A protein surface that mixes exposed hydrophobic side chains with many positive charges poses two chemical problems at once: a partner must cover the nonpolar groups while accommodating the lysines and arginines around them. The site considered here, on eukaryotic small ribosomal subunit protein uS15, is a helical surface of this kind, and its partner is a three-helix minibinder of 69 residues. Every structure and every effect on binding described below is a computational prediction, not a measurement.

The target sequence is MGRMHWLKLTSDDVKEQIFKLAKKGLTPSQIGVILRDSHGVAQVRFVTGNKILRILKSKGLAPDLPEDLYHLIKKAVAVRKHLERNRKDKDAKFRLILVESRIHRLARYYKTKRVLAPNWK

The starting binder sequence is ESEAERLRRERAEVLADEFKALAERAKAGGDRAEEIRLYKRMRDILRELSALGSRKPIPEWDEFVAELQ

Predicted structure:
């Protein structure tokens, strides 16, 4: 059995691995962890000259939403589902408002950085 | 329910209504200074609701307001 993770990787080799992992549905953060842990690529930017997200954007494989925004939206959906079952849970109502406020502000930040369309959500 | 408990409950209901109205105003947009004032008032409302015993503290609101600068 060979040890493949100690091979010297060119910029193109790293990019191919990034694309393969993205096609499997992995997030940019997960891809970075895998490259570091399995292939010894500590910083993709030094090998390729670009961040993982930019590399994925060049091939149309980038996620639709930033990871932090996506996680907040998932949390909001989960809290809303809880409230449908537990309409009298007053604490959950305030937590939902907190999560929604974080989403709104983060979305506005991403709109100013043009990561999101100005009419998003 | 004692009179003191009723007054605390009534105050908590007023504060909760204000909190929801402030949340809607913050979503409607506006300048940064107005947004910060609205979220700071919402933080203060949650602190008072906790002091009245109507709900547990949410320290994540303090963190959120601090991040706004």
């Amino acid at each position: 059995m060979g040890r493949m993770h100690w091979l010297k990787l060119t910029s193109d080799d790293v990019k191919e691995q990034i694309f393969k992992l993205a096609k499997k549905g992995l997030t940019p953060s997960q891809i970075g962890v895998i490259l570091r842990d399995s292939h010894g690529v500590a910083q993709v930017r030094f090998v390729t000259g670009n961040k993982i997200l930019r590399i994925l954007k060049s091939k149309g494989l980038a996620p639709d939403l930033p990871e932090d925004l996506y996680h907040l939206i998932k949390k909001a959906v989960a809290v809303r589902k809880h409230l449908e079952r537990n309409r009298k849970d007053k604490d959950a109502k305030f937590r939902l408002i907190l999560v929604e406020s974080r989403i709104h502000r983060l979305a506005r930040y991403y709109k100013t950085k043009r990561v999101l369309a100005p009419n998003w959500k | 329910e004692s009179e003191a408990e009723r007054l605390r409950r009534e105050r908590a209901e007023v504060l909760a209504d204000e909190f929801k109205a402030l949340a809607e105003r913050a979503k409607a947009g506006g300048d940064r200074a107005e947004e910060i004032r609205l979220y700071k008032r919402m933080r203060d409302i949650l602190r008072e609701l906790s002091a009245l015993g109507s709900r547990k503290p949410i320290p994540e609101w303090d963190e959120f307001v601090a991040e706004l600068q």

The target residues discussed all lie between K90 and R108, so lower numbers always belong to the binder. Target F94, I97 and L98 form the hydrophobic patch, initially covered by binder F19, L46, L49, R55, W61 and F64. Farther along, target R102, R105 and R108 form salt bridges with binder glutamates.

The first variant combines R to E at position 55, I to P at position 58 and F to I at position 64, and its predicted effect on binding is strongly unfavorable. Originally, loop residue R55 pairs with target D91, I58 grazes the patch, and F64 in helix 3 rests against L98, S101, R102 and R105. The variant cannot be placed reliably on the target, so its contacts cannot show which mutation is responsible.

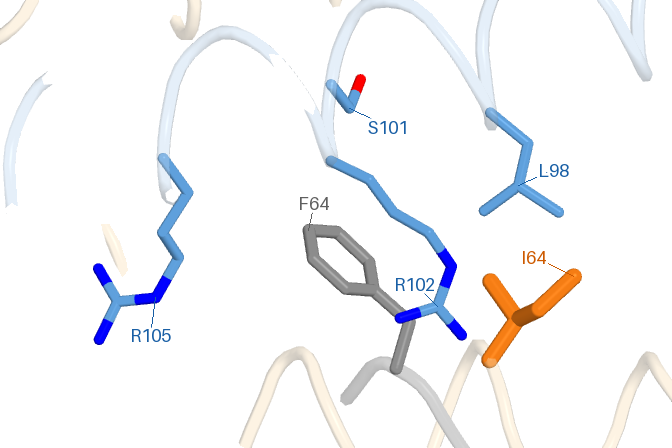
F to I at position 64, overlaid on the earlier pose, with the old side chain in gray, the new in orange and target L98, S101, R102 and R105 in blue. Here and below, any dashes link polar atoms that lie close in one sampled model; the text counts only contacts that most of the models share.

With R to I at position 55 alone, the binder likely ranks above the running best. The loop gives up its salt bridge to target D91 but still covers F94, while binder I58 now packs against that ring and W61 hydrogen-bonds to the F94 backbone. A branched hydrocarbon appears to suit this edge of the patch better than a charge. I55 is carried forward.

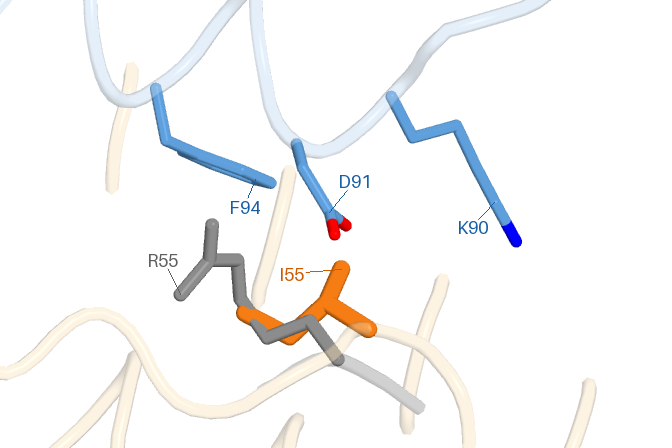
R to I at position 55, beside target K90, D91 and F94.

Next come K to F at position 20, K to L at position 27 and R to E at position 32, and predicted binding is stronger than in the running best. In helix 1, two lysines with little contact give way to F20, against target K93, F94 and I97, and L27, against E100 and H104. In helix 2, E32 replaces a like-charge encounter with R105 by a salt bridge. Added burial and reduced repulsion may both contribute, and all three mutations are kept.

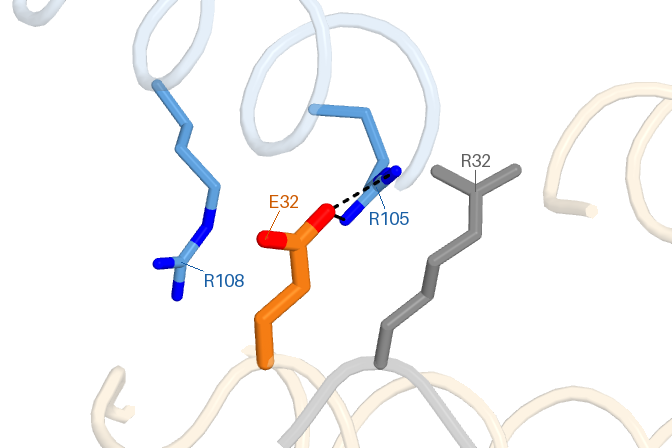
R to E at position 32, beside target R105 and R108.

In the variant with L to F at position 27, modelled binding is about as strong as in the running best. The ring reaches target I97 and S101 as well as E100 and H104, but the wider contact brings no evident advantage. L27 stays.

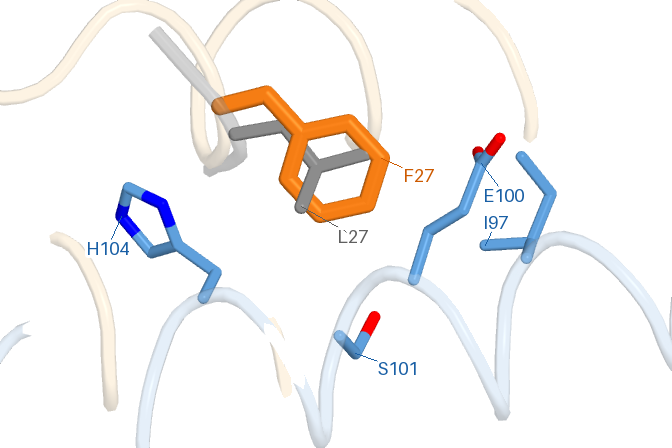
L to F at position 27, with target I97, E100, S101 and H104.

Changing L to V at position 46 raises predicted binding. This helix 2 residue largely withdraws from target F94, while binder I58 gains contact with R95 and W61 recovers its hydrogen bond to the F94 backbone, which had lapsed with the retained triple mutation. A backbone hydrogen bond from binder E60 to R102 is lost. The shorter side chain may let its neighbors settle more favorably, and V46 joins the running best.

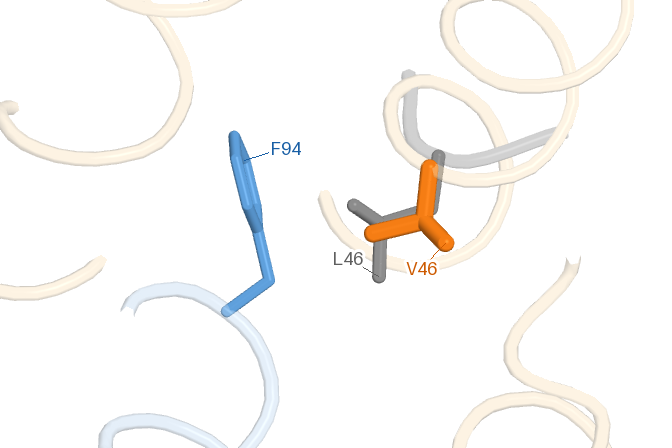
L to V at position 46, near target F94.

Mutating P to E at position 57 has essentially no computed effect on binding. Either loop residue only brushes target R95, and the new carboxylate forms no salt bridge with it. P57 is retained.

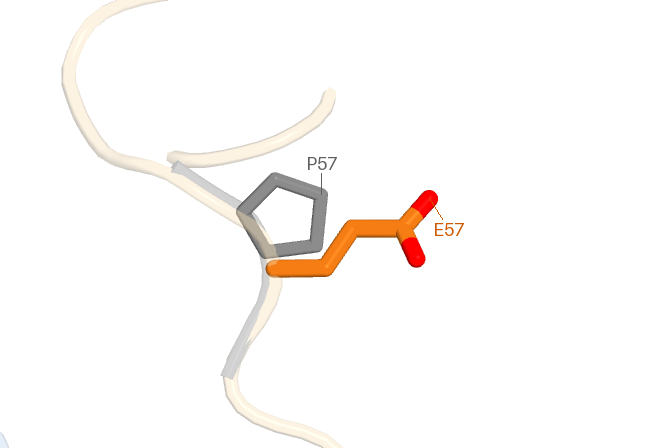
P to E at position 57, with no target residue near enough to draw.

For K to E at position 56, the predicted effect is also close to null. Packing against target D91 disappears, but the hydrogen bond to it persists. That bond comes from the binder's backbone, which probably explains why the loop tolerates a charge reversal. K56 remains.

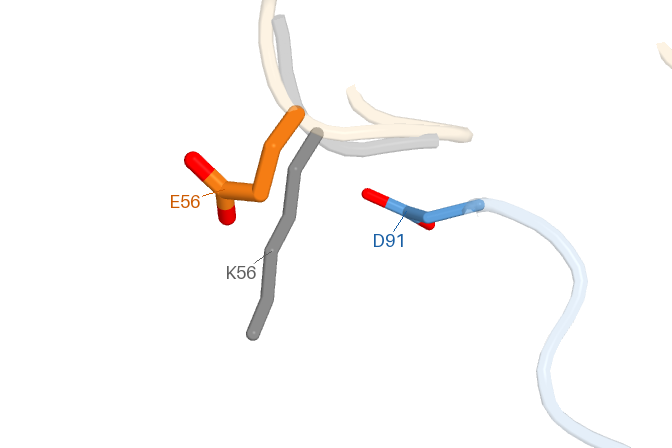
K to E at position 56, beside target D91.

With F to Y at position 64, the binder likely ranks below the running best. Tyrosine keeps the ring's contacts and adds a hydrogen bond to the backbone of target S101, but binder G30 loses its bond to R108 and Y39 its packing on R105. Accommodating the hydroxyl may disturb the surrounding interface, and F64 is kept.

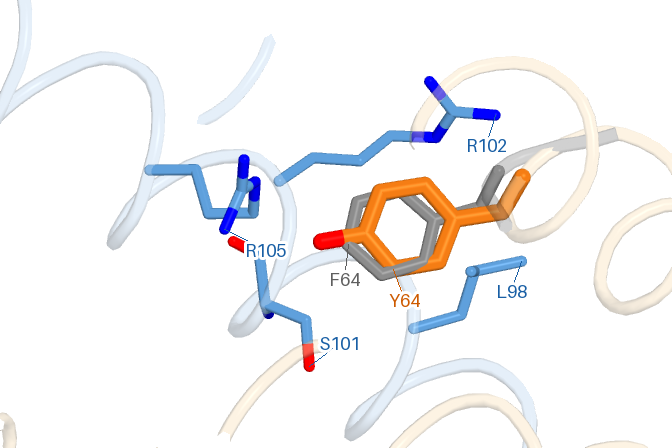
F to Y at position 64, with target L98, S101, R102 and R105.

Against the running best, F to I at position 19 gives weaker predicted binding. This helix 1 residue still touches target F94 and I97, but binder F20 loses contact with F94 and S54 loses a backbone hydrogen bond to K90. Isoleucine presumably fills the space less well than a broad ring, and it is not adopted.

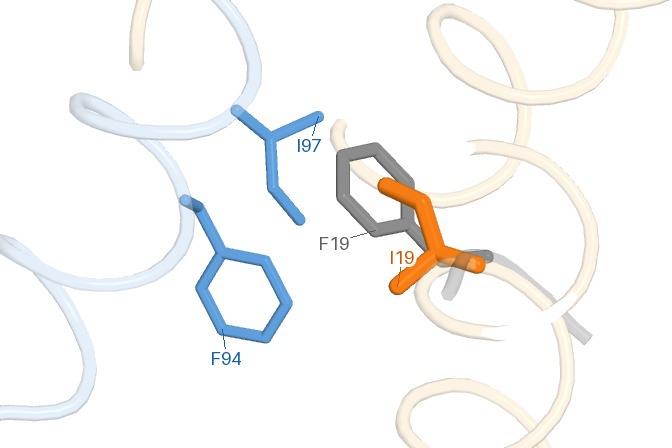
F to I at position 19, beside target F94 and I97.

In the variant with L to H at position 27, G to Y at position 30 and M to K at position 42, modelled binding is far weaker. The binder shifts, losing the packing of L27 on target E100 and H104, the backbone bond from loop residue G30 to R108, and the slight contact of M42, in helix 2, with I97. None of the replacements engages the target consistently. Added polarity or lost glycine flexibility could be responsible, and all three are discarded.

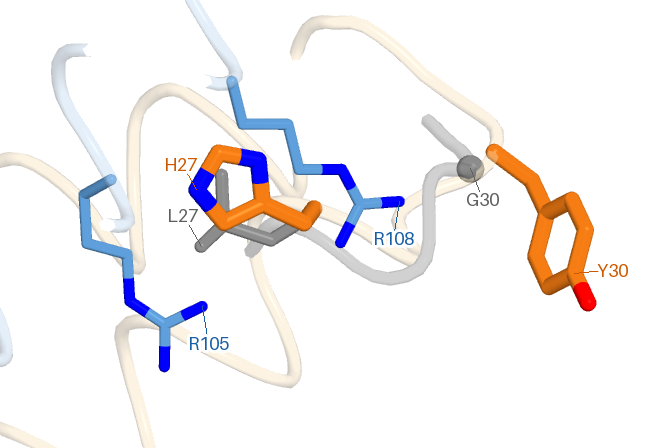
L to H at position 27 and G to Y at position 30, with the old binder overlaid on the new pose near target R105 and R108.

Introducing G to Y at position 30, Y to D at position 39 and E to W at position 67 sends predicted binding sharply down. In the running best, G30 bonds to target R108, Y39 in helix 2 lies against S101 and R105, and E67 in helix 3 pairs with R102. No dependable arrangement emerges for the variant, so the cause is unresolved and the running best stands.

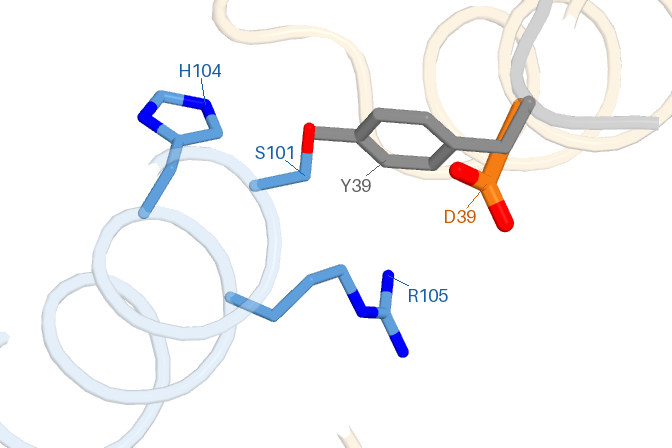
Y to D at position 39, overlaid on the earlier pose, with target S101, H104 and R105.

Mutating F to V at position 19 weakens predicted binding. Valine retains contact with target F94 but no longer reaches I97, consistent with a need for a broader side chain here. F19 stays.

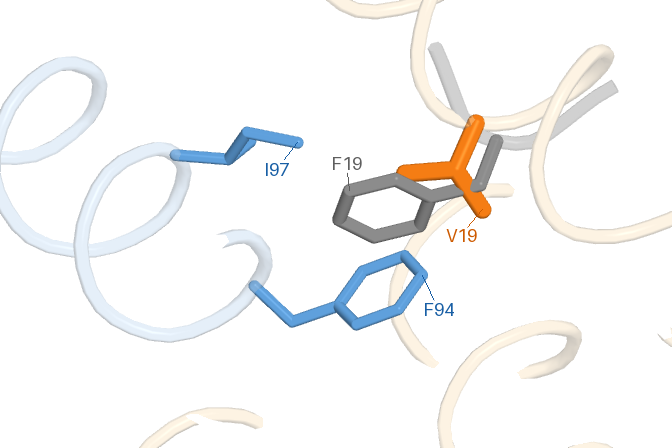
F to V at position 19, beside target F94 and I97.

For A to S at position 26, Y to G at position 39 and F to Y at position 64 together, the computed effect is roughly null. Position 26, in helix 1, loses its backbone bond to target H104, and G39 gives up the packing on S101 and R105. Y64 keeps the ring's contacts, and binder E35 gains a salt bridge to R105. Since Y64 alone is unfavorable, its companions seem to offset the cost, perhaps by making room. None is carried forward.

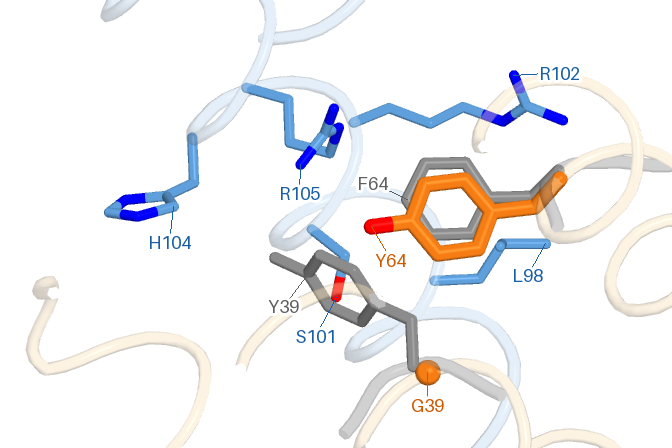
F to Y at position 64 and Y to G at position 39, with target L98, S101, R102, H104 and R105.

With E to Q at position 67, the binder likely ranks alongside the running best. The neutral amide loses the salt bridge to target R102, but the backbone of binder E60 gains a hydrogen bond to that arginine, which may compensate. E67 is retained.

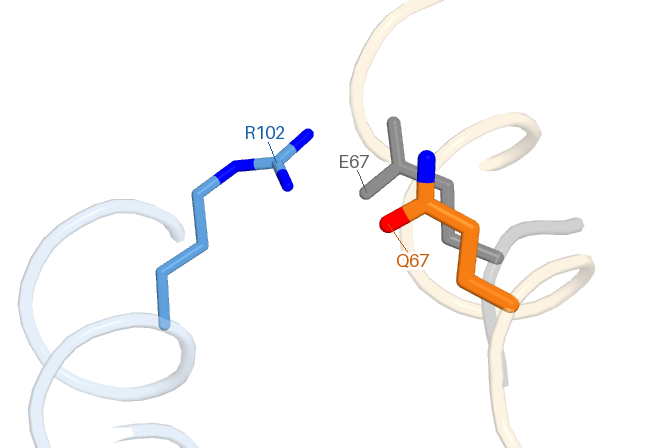
E to Q at position 67, beside target R102.

Relative to the running best, F to M at position 19 is predicted to bind more weakly. Methionine reaches both target F94 and I97, yet binder S54 loses its backbone bond to K90 and I58 its packing on R95. All three nonaromatic replacements fall short, suggesting that ring shape matters beyond hydrophobicity, and F19 remains.

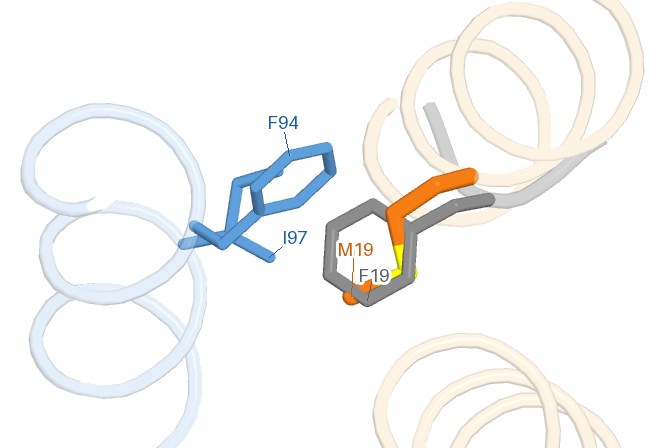
F to M at position 19, beside target F94 and I97.

In the variant with E to K at position 32, P to I at position 57 and W to Y at position 61, expected binding is far weaker. K32 loses contact with target R105 and R108, plausibly through repulsion, and I57 makes no lasting contact. In helix 3, Y61 still touches L98 but lacks tryptophan's packing on I97 and its bond to the F94 backbone. These losses cannot be separated, and the set is rejected.

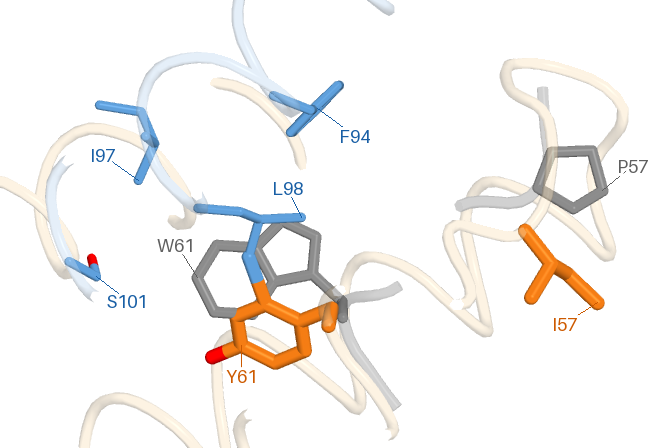
W to Y at position 61 and P to I at position 57, with target F94, I97, L98 and S101.

Changing E to T at position 32 leaves predicted binding about level. Threonine only grazes target R108, and both the salt bridge to R105 and the bond from binder G30 to R108 are lost. A negative charge thus seems dispensable here, although E32 is kept.

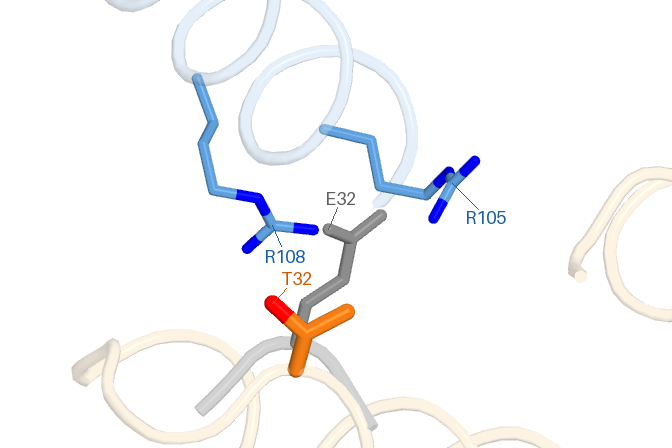
E to T at position 32, beside target R105 and R108.

The best design overall carries F20, L27, E32, V46 and I55. It has a confidently modelled interface and is predicted to bind far better than the starting binder.

Its sequence is ESEAERLRRERAEVLADEFFALAERALAGGDEAEEIRLYKRMRDIVRELSALGSIKPIPEWDEFVAELQ

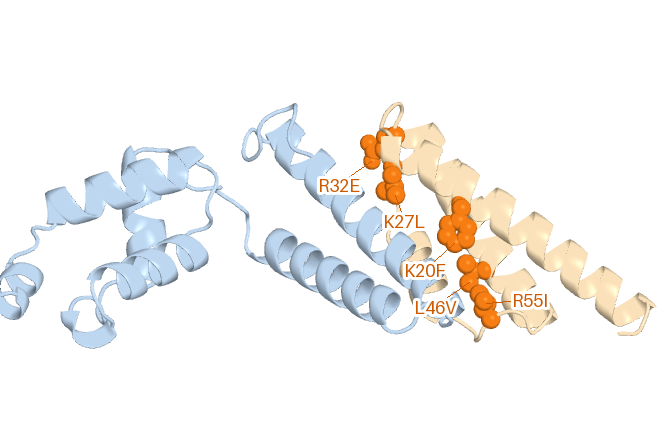
The final complex, with the target in pale blue, the binder in pale orange and side chains that differ from the start as orange spheres.

The predictions favor well-fitted nonpolar cover over target F94, I97 and L98. Single mutations support phenylalanine at binder positions 19 and 64, isoleucine over arginine at 55, and valine over the larger leucine at 46. F20, W61 and a hydrophobic residue at 27, either leucine or phenylalanine, extend this cover, though their value is inferred from combined mutations. Near the target's arginines, the binder offers glutamates at 32, 35 and 67, but a neutral polar residue serves about equally at either 32 or 67. The predictions argue against nonaromatic replacements at 19, a hydroxyl added at 64 on its own and, less certainly, a positive charge at 32 or tyrosine in place of G30. At this site, they reward the fit of hydrophobic side chains more consistently than an extra salt bridge or hydrogen bond.